# Reshaping a nanobody against a YlxR domain protein

The starting design was a 117-residue nanobody that sat with all three CDR loops against a YlxR domain-containing protein from Chloroflexota.

The target sequence: MVKTASKQTKRPKHVPLRTCISCRETKSKRELLRVVRTPDGHVLIDDTGKKSGRGAYLCARLTCWKNALKSKRLEHEFEIAISDEDRANLEAYVATLPTD

The starting nanobody: DVQLVESGGGVVQPGGSLRLSCVASGYTSSRPVLGWYRQAPGKEREKVAHIHFNGITNYADSAKGRFTISRDESKNTVYLQMNSLRPEDTAAYYCRAELYSVNVDYWGQGTLVTVSS

Here is the predicted structure of the unmutated complex.
């Protein structure tokens, strides 16, 4: 039996995918916003995608962020309580997002 | 230190257009949310528009359809194109940079826009 190994090496352009921690939809990383738990225990917006620490992703939609901040999902994901200061700063960021 | 310098304000007739510019400098490892706010005499400062580090924009209802925020990262400049101007758009317009990765914000000095006959 002759095995024909003609492999097409051309693939669709690979775009990294990530899952929104709130709505659980999987999207291109570029459509999502990264929030990070830094090594010193702060929870912050990662505006470059390069901040050190454990990351989670959320849609750039108000409802996804409100649900994540209202629930324990970020705290569970990051294994840390979000301080009142960090929560207030995250809520200030959420206020800049467009309404759905 | 971050510095924000606005320009482009002036006097214009109703229905006219202006383009505001804000040159931002002094941040090297952060990508701010850049925005425009305005304050009319006797009123509180209000949001007009902002643009996120990933390009997402948001507009106040009063600005939708008439104003456009944009950014030129090569010049560290954010713009506000204001079309179909009305007398109620008369205000001091301020540039704001919000650096959420370090939780700091900065304001420019303001540029005056007057819409009158």
């Amino acid at each position: 039996m002759v095995k024909t190994a003609s492999k097409q090496t051309k693939r669709p352009k690979h775009v990294p995918l990530r899952t929104c921690i709130s709505c659980r939809e999987t999207k291109s990383k570029r459509e999502l916003l990264r929030v990070v738990r830094t090594p010193d225990g702060h929870v912050l917006i990662d505006d470059t995608g390069k901040k050190s620490g454990r990351g989670a992703y959320l849609c750039a939609r108000l409802t996804c962020w409100k649900n994540a901040l209202k629930s324990k999902r970020l705290e569970h994901e990051f294994e840390i309580a979000i301080s009142d200061e960090d929560r207030a700063n995250l809520e200030a960021y959420v206020a800049t997002l467009p309404t759905d | 230190d971050v510095q924000l310098v606005e320009s482009g304000g002036g006097v214009v007739q109703p229905g006219g257009s202006l383009r505001l510019s804000c040159v931002a400098s002094g941040y090297t490892s952060s990508r701010p949310v850049l925005g425009w706010y305005r304050q009319a005499p006797g009123k509180e400062r209000e949001k007009v528009a902002h643009i996120h580090f990933n390009g997402i924009t948001n507009y106040a209802d009063s600005a939708k359809g008439r104003f456009t925020i944009s950014r030129d990262e090569s010049k560290n400049t954010v713009y506000l194109q204001m079309n179909s101007l009305r007398p109620e758009d008369t205000a001091a317009y301020y540039c704001r940079a919000e650096l959420y990765s370090v939780n700091v914000d900065y304001w420019g000095q303001g540029t005056l826009v007057t819409v009158s006959s």

We'll number residues sequentially along each chain, without an antibody scheme. In CDR1, R31 lay against target D47 and T48. In CDR2, H52 hydrogen-bonded to target Y93 and T96, while F53 covered target L33, I45 and D47. In CDR3, Y100 rested among target I45, A92, Y93 and T96, and S101 hydrogen-bonded to target D47.

Every structure and outcome here was computed, and none was confirmed by experiment. Each variant added a few swaps to the working design, the best nanobody up to that point, and was judged against it.

## H52L/N54L

The first variant, H52L/N54L in CDR2, was predicted to diminish binding. H52 had hydrogen-bonded to target Y93 and T96, whereas N54 only grazed target L33. A leucine side chain cannot make those bonds, which may have mattered, but the variant had no reliable pose to inspect.

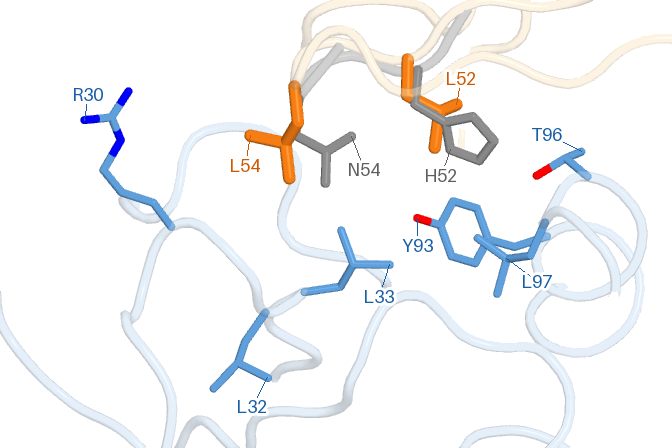
H52L/N54L is laid onto the earlier pose near target L33, Y93 and T96, with old side chains gray, new ones orange and target residues blue. These views use one predicted model apiece and draw its polar contacts as dashes; the discussion ignores those that don't recur across predictions.

## V33I/F53L

V33I/F53L was disfavored by the calculation as well. In CDR1, V33 had touched target Y93, while F53 spread over target L33, I45 and D47. Both swaps kept hydrophobic character, so shape may have been the issue, although the new placement was too uncertain to tell.

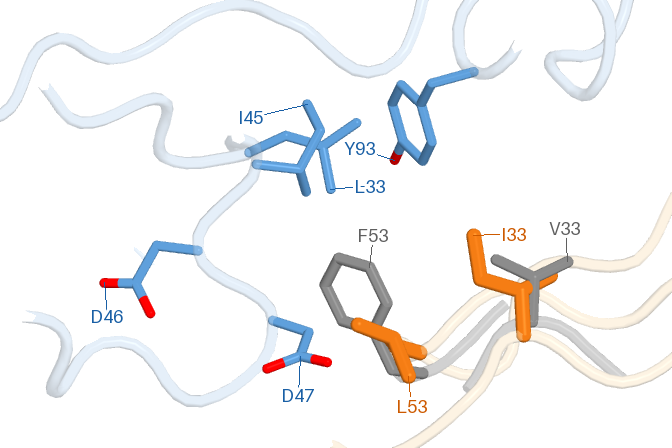
V33I/F53L is overlaid on the earlier pose beside target L33, I45, D47 and Y93.

## F53H/T57P/E98G

With F53H/T57P/E98G, predicted binding stayed about the same. Histidine at 53 kept the contact with target D47 but gave up L33 and I45. Proline at 57 brushed target P98 as threonine had, and glycine at 98 lost a faint touch on target T96. The hydrophobic contacts of F53 seemed dispensable in this combination, and the starting design stayed in place.

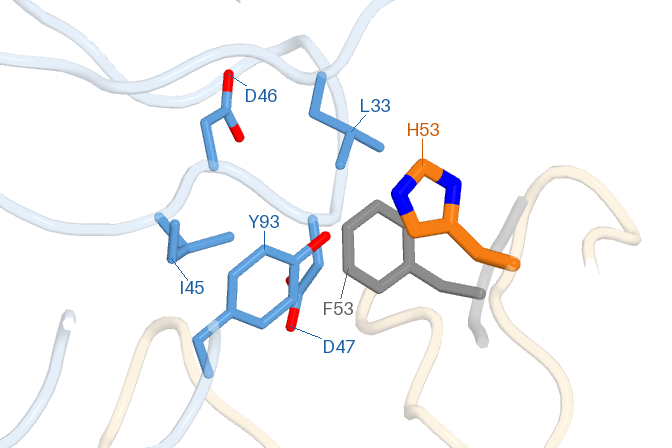
F53H is shown with target L33, I45, D47 and Y93.

## E98M/Y100F

The CDR3 pair E98M/Y100F was predicted to boost binding greatly. Glutamate had hardly reached target T96, and methionine now lay against it. Phenylalanine kept the tyrosine's contacts with target I45, A92, Y93 and T96, and its backbone gained a hydrogen bond to target N89. Next door, the backbone of S101 bonded to target K51.

Shedding a charge and a hydroxyl plausibly suited this largely nonpolar patch, though the credit belonged to the pair. This became the working design.

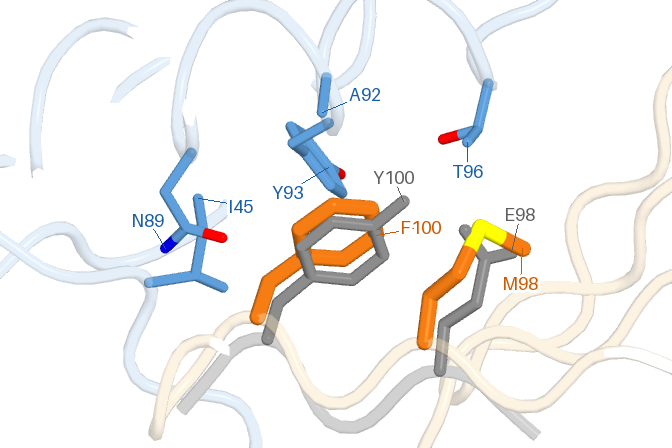
E98M/Y100F appears among target I45, N89, A92, Y93 and T96.

## R31G/F100Y

R31G/F100Y was expected to reduce affinity sharply. Glycine lost the arginine's backbone hydrogen bond to target D47 and most of its contact with target D47 and T48. With tyrosine back at 100, the backbone there bonded to target D47 instead of N89, and M98 left target T96. That suggested a shift in how CDR3 sat, for which either swap could have been responsible.

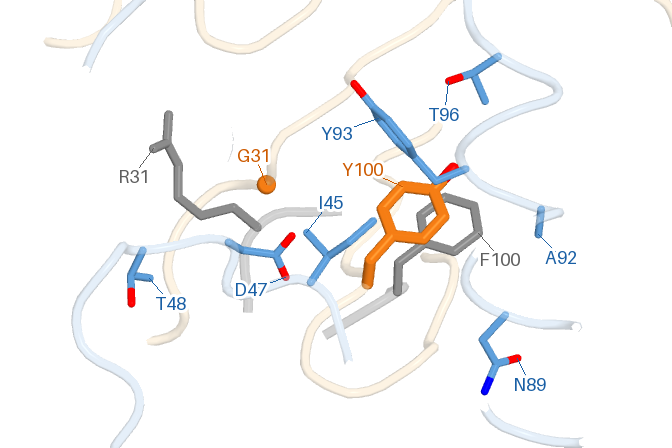
R31G/F100Y is drawn with target D47, T48, N89 and Y93.

## R31K/T57P

The calculation strongly disfavored R31K/T57P. Lysine preserved the positive charge and the backbone bond to target D47 but no longer reached T48, while position 57 still skimmed target P98. Such small contact changes did not explain so large a drop.

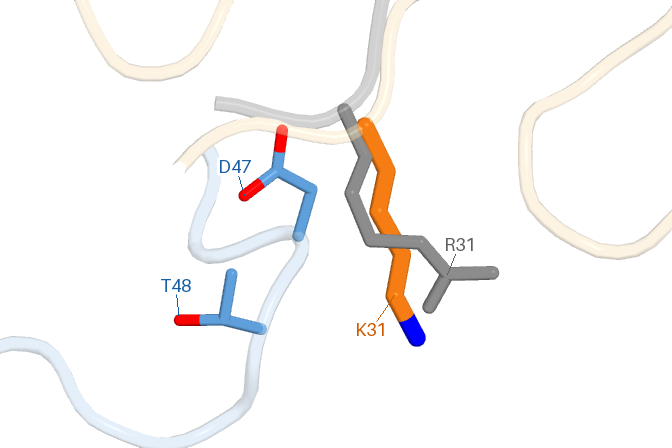
R31K is shown beside target D47 and T48.

## N54R/S101L

N54R/S101L was predicted to diminish binding greatly. N54 had scarcely met target A60, but S101 had bonded to target D47 through its side chain and K51 through its backbone. Replacing that hydroxyl with a bulky hydrocarbon beside an aspartate was a plausible cost, though no dependable pose emerged to confirm it.

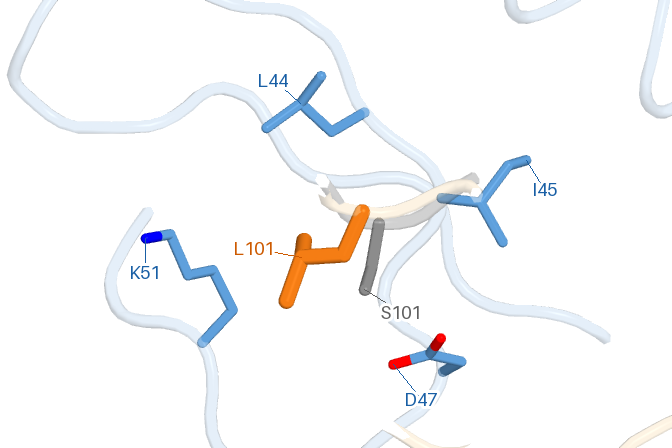
S101L appears with target L44, I45, D47 and K51.

## M98P/L99S/D105A

Three CDR3 swaps, M98P/L99S/D105A, were heavily disfavored by the calculation. Of the original residues, only M98 had a steady contact, with target T96. The variant could not be placed with confidence. Proline restricts the backbone, and the other two residues may have supported the loop, so an altered CDR3 shape was one possible cause.

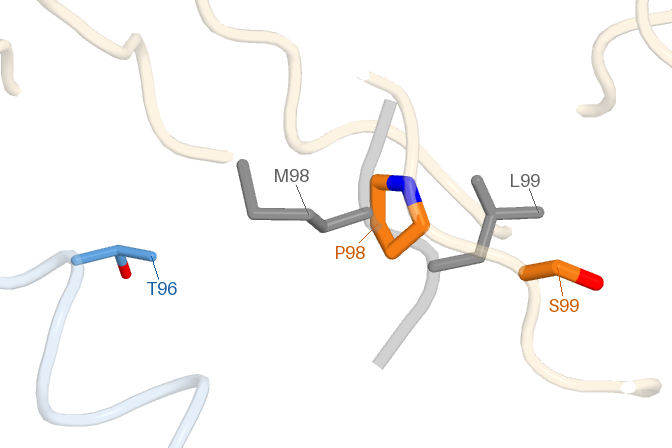
M98P/L99S is laid onto the earlier pose next to target T96.

## S30T/N103L

S30T/N103L was expected to reduce affinity. Threonine in CDR1 made only glancing contact with target D47 and T48. Leucine in CDR3 still leaned on target N89, but the backbone bond from F100 to that residue disappeared. Losing this neighboring bond may have accounted for the decline.

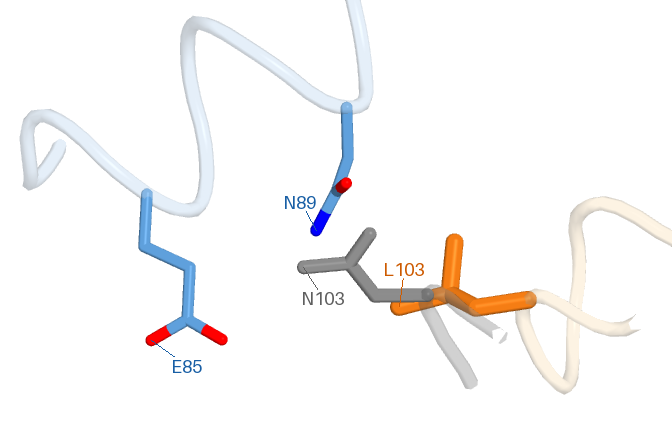
N103L is drawn beside target E85 and N89.

## R31N/F53A

R31N/F53A left the expected affinity essentially unchanged. Asparagine retained the backbone bond to target D47 and added a bond to that residue's own backbone. Alanine lost all the steady contacts of F53. Either the ring contributed little or the asparagine compensated for it. Neither swap was carried forward.

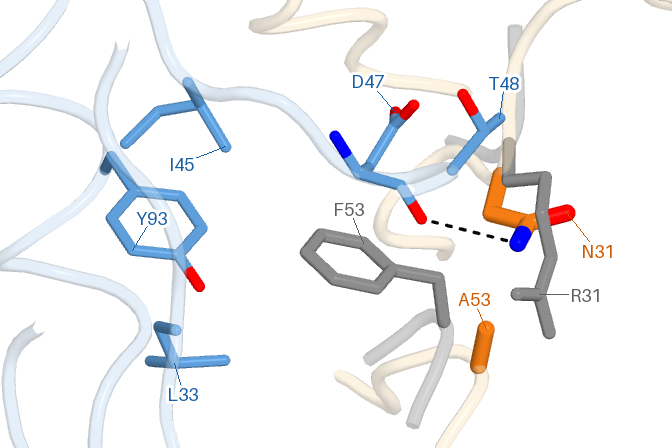
R31N/F53A is shown with target L33, I45, D47 and T48.

## H50W/N103H

For H50W/N103H, the prediction was greatly diminished binding. Tryptophan in CDR2 rested on target T96 as histidine had. The new H103 touched target L44, E85 and N89 and hydrogen-bonded to the latter two, while S101 lost its backbone bond to target K51. Notice that the interface looked richer and still fared badly, so the contacts offered no clear explanation.

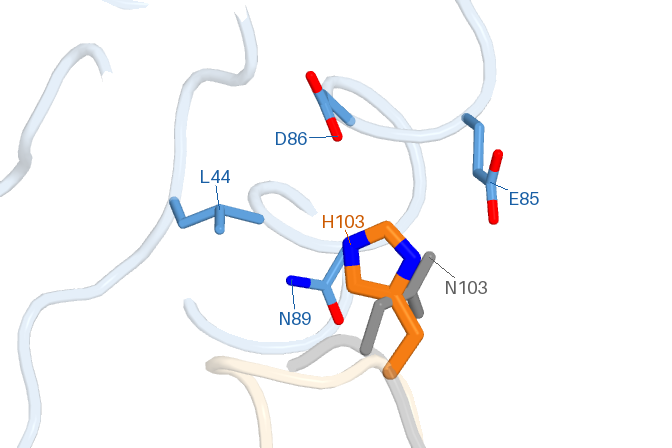
N103H appears among target L44, E85, D86 and N89.

## H52L/N54L/T57V

H52L/N54L/T57V was expected to enhance affinity. L52 gave up the histidine's hydrogen bonds but stayed against target T96 and L97. L54 reached target E31, and F53 gained contact with target Y93. Valine at 57 only brushed target P98, like threonine before it. This became the working design.

Remember that the same two leucines had been disfavored in the first variant. This time they came with V57, M98 and F100, so their value apparently depended on the surrounding sequence.

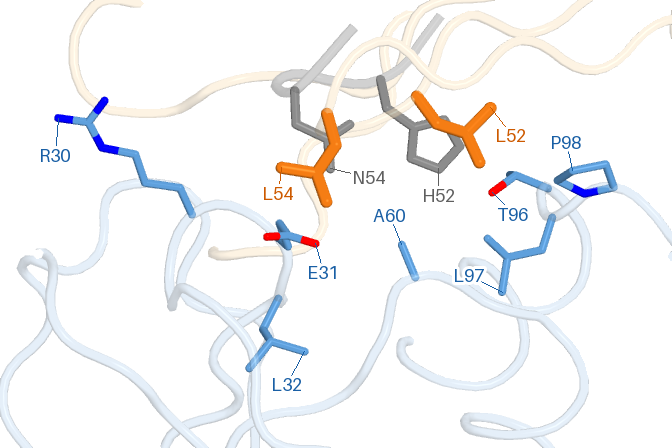
H52L/N54L is drawn with target E31, A60, T96 and L97.

## L54N/M98W

L54N/M98W was strongly disfavored by the calculation. L54 had lain against target E31 and M98 against target T96, and the variant found no trustworthy pose. Asparagine may have surrendered the first contact, or a rigid tryptophan may have fitted poorly where flexible methionine had sat.

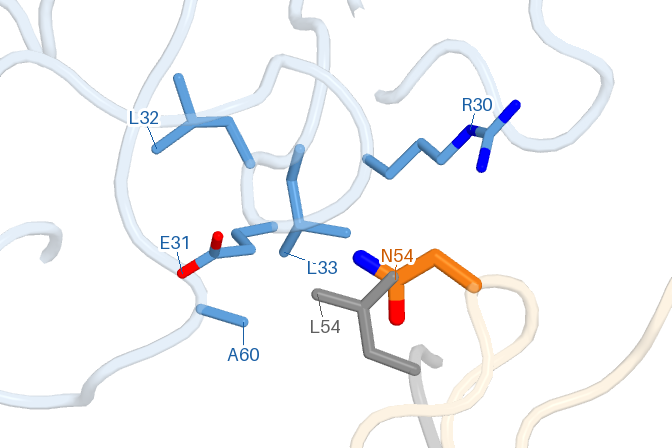
L54N is shown near target R30, E31, L33 and A60.

## R31S/F53L/F100Y

R31S/F53L/F100Y, one swap in each loop, was predicted to diminish binding severely. R31 and F53 had both touched target D47, while F53 and F100 shared target I45 and Y93. Disturbing these adjoining contacts together may have been too much, but without a reliable pose the effects could not be separated.

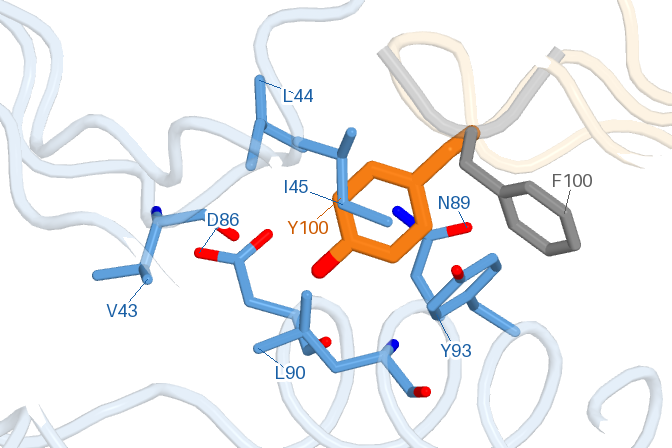
F100Y is overlaid on the earlier pose among target I45, N89, L90 and Y93.

## L52H/F100Y

Restoring two starting residues with L52H/F100Y was expected to reduce affinity steeply. Histidine recovered its hydrogen bonds to target T96, yet tyrosine lacked the backbone bond to target N89. Nanobody L54 also left target E31, and M98 left target T96. The CDR3 losses echoed those of R31G/F100Y, hinting that the extra hydroxyl changed how the loop settled.

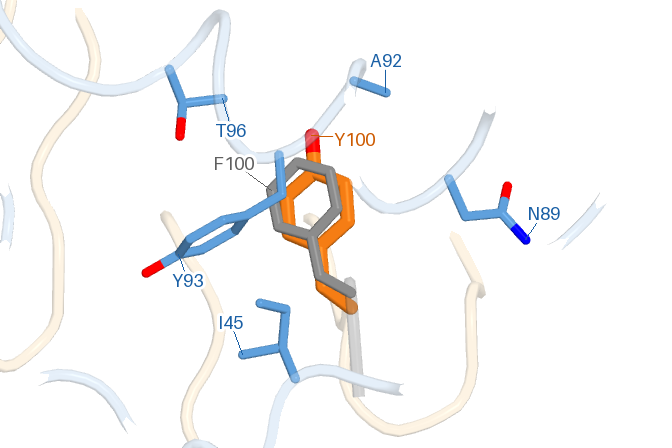
F100Y appears with target I45, N89, A92, Y93 and T96.

## F100A/S101D

The calculation disfavored F100A/S101D by a wide margin. Alanine removed the ring that had covered target I45, A92 and Y93, and aspartate put a negative charge where serine had bonded to target D47. Lost packing and charge repulsion were both reasonable suspects, although the variant's placement remained unresolved.

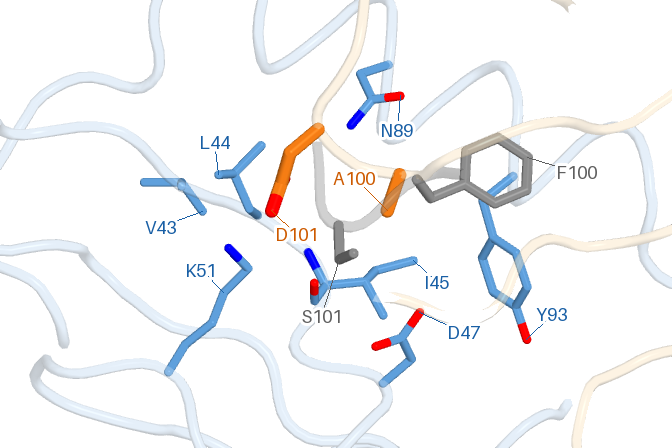
F100A/S101D is laid onto the earlier pose near target I45, D47, K51 and Y93.

## L54E/V57T

L54E/V57T was predicted to diminish binding greatly. Glutamate lost the leucine's contact with target E31 and merely grazed target R30, perhaps because like charges repelled. Position 57 stayed at the fringe of target P98. Elsewhere, L52 slid from target T96 and L97 to Y93, and F100 lost its backbone bond to target N89.

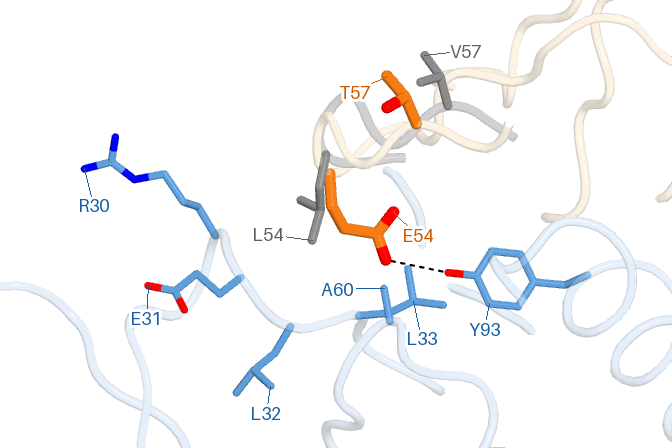
L54E/V57T is drawn with target R30, E31, A60 and Y93.

## L52H/M98K

A large reduction in affinity was expected from L52H/M98K. Histidine bonded to target Y93 but lost the leucine's contacts with T96 and L97. Lysine left target T96 and hardly reached N89, while nanobody N58 lost its bond to the backbone of target T96. Like glutamate earlier, a charged residue at 98 seemed less able than methionine to settle there.

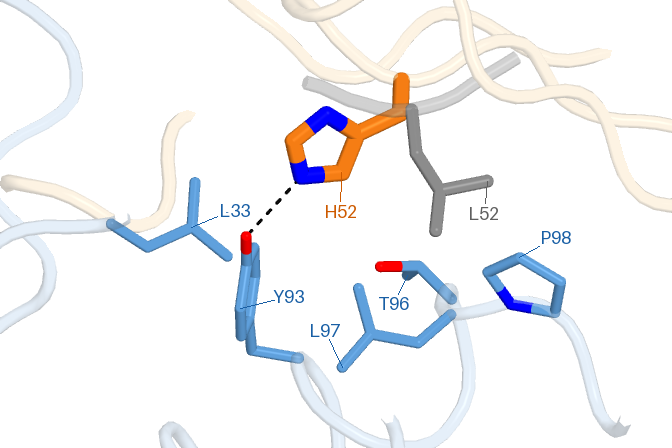
L52H is shown beside target Y93, T96, L97 and P98.

## F53P/F100V

F53P/F100V was heavily disfavored by the calculation. It removed both rings that had met target I45 and Y93, and no convincing pose resulted. Valine was probably too short to fill in for phenylalanine, and proline may have distorted CDR2.

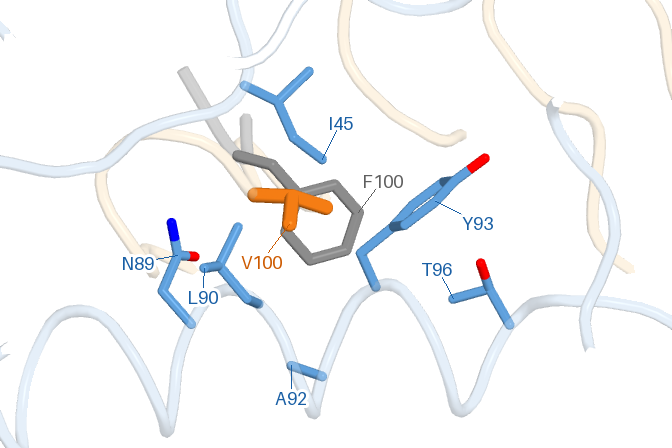
F100V is overlaid on the earlier pose with target I45, N89, A92 and Y93.

## The final design: H52L/N54L/T57V/E98M/Y100F

The best design overall combined E98M/Y100F with H52L/N54L/T57V. It was predicted to bind far better than the starting nanobody, and its interface was modelled with confidence.

The final sequence: DVQLVESGGGVVQPGGSLRLSCVASGYTSSRPVLGWYRQAPGKEREKVAHILFLGIVNYADSAKGRFTISRDESKNTVYLQMNSLRPEDTAAYYCRAMLFSVNVDYWGQGTLVTVSS

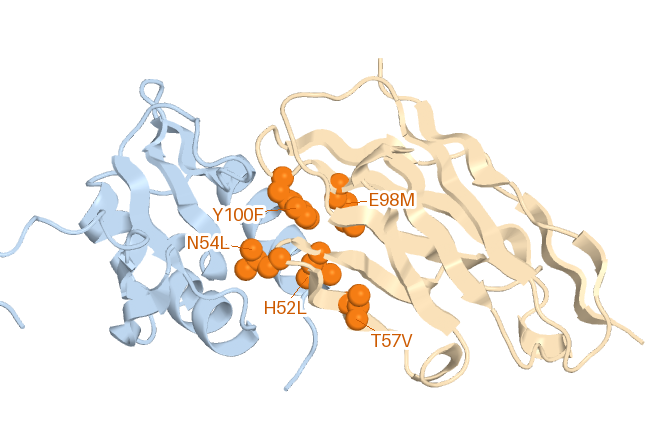
The whole final complex is shown with the target pale blue, the nanobody pale orange and the side chains that differ from the start as orange spheres.

So what did this target want from a binder? In CDR3, the predictions favored phenylalanine at 100 against target I45, A92 and Y93, with its backbone bonded to target N89. Beside it they favored flexible, uncharged methionine at 98 on target T96, and keeping the small, polar serine at 101 by target D47 and K51.

In CDR2, they favored leucines at 52 and 54, against target T96, L97 and E31, but only in the company of V57 and that CDR3. F53 made broad contacts, yet variants with histidine or alanine there held level. In CDR1, position 31 offered a backbone bond to target D47, with arginine retained and asparagine tolerated in one combination.

The predictions went against variants with tyrosine or a small side chain at 100, with lysine, proline or tryptophan at 98, with leucine at 101, or with an acidic residue facing target E31 or D47. Because the swaps always came in groups, these preferences remained inferences. Overall, the predictions favored well-fitted nonpolar side chains around a few preserved hydrogen bonds, and extra contacts alone were no guarantee of a gain.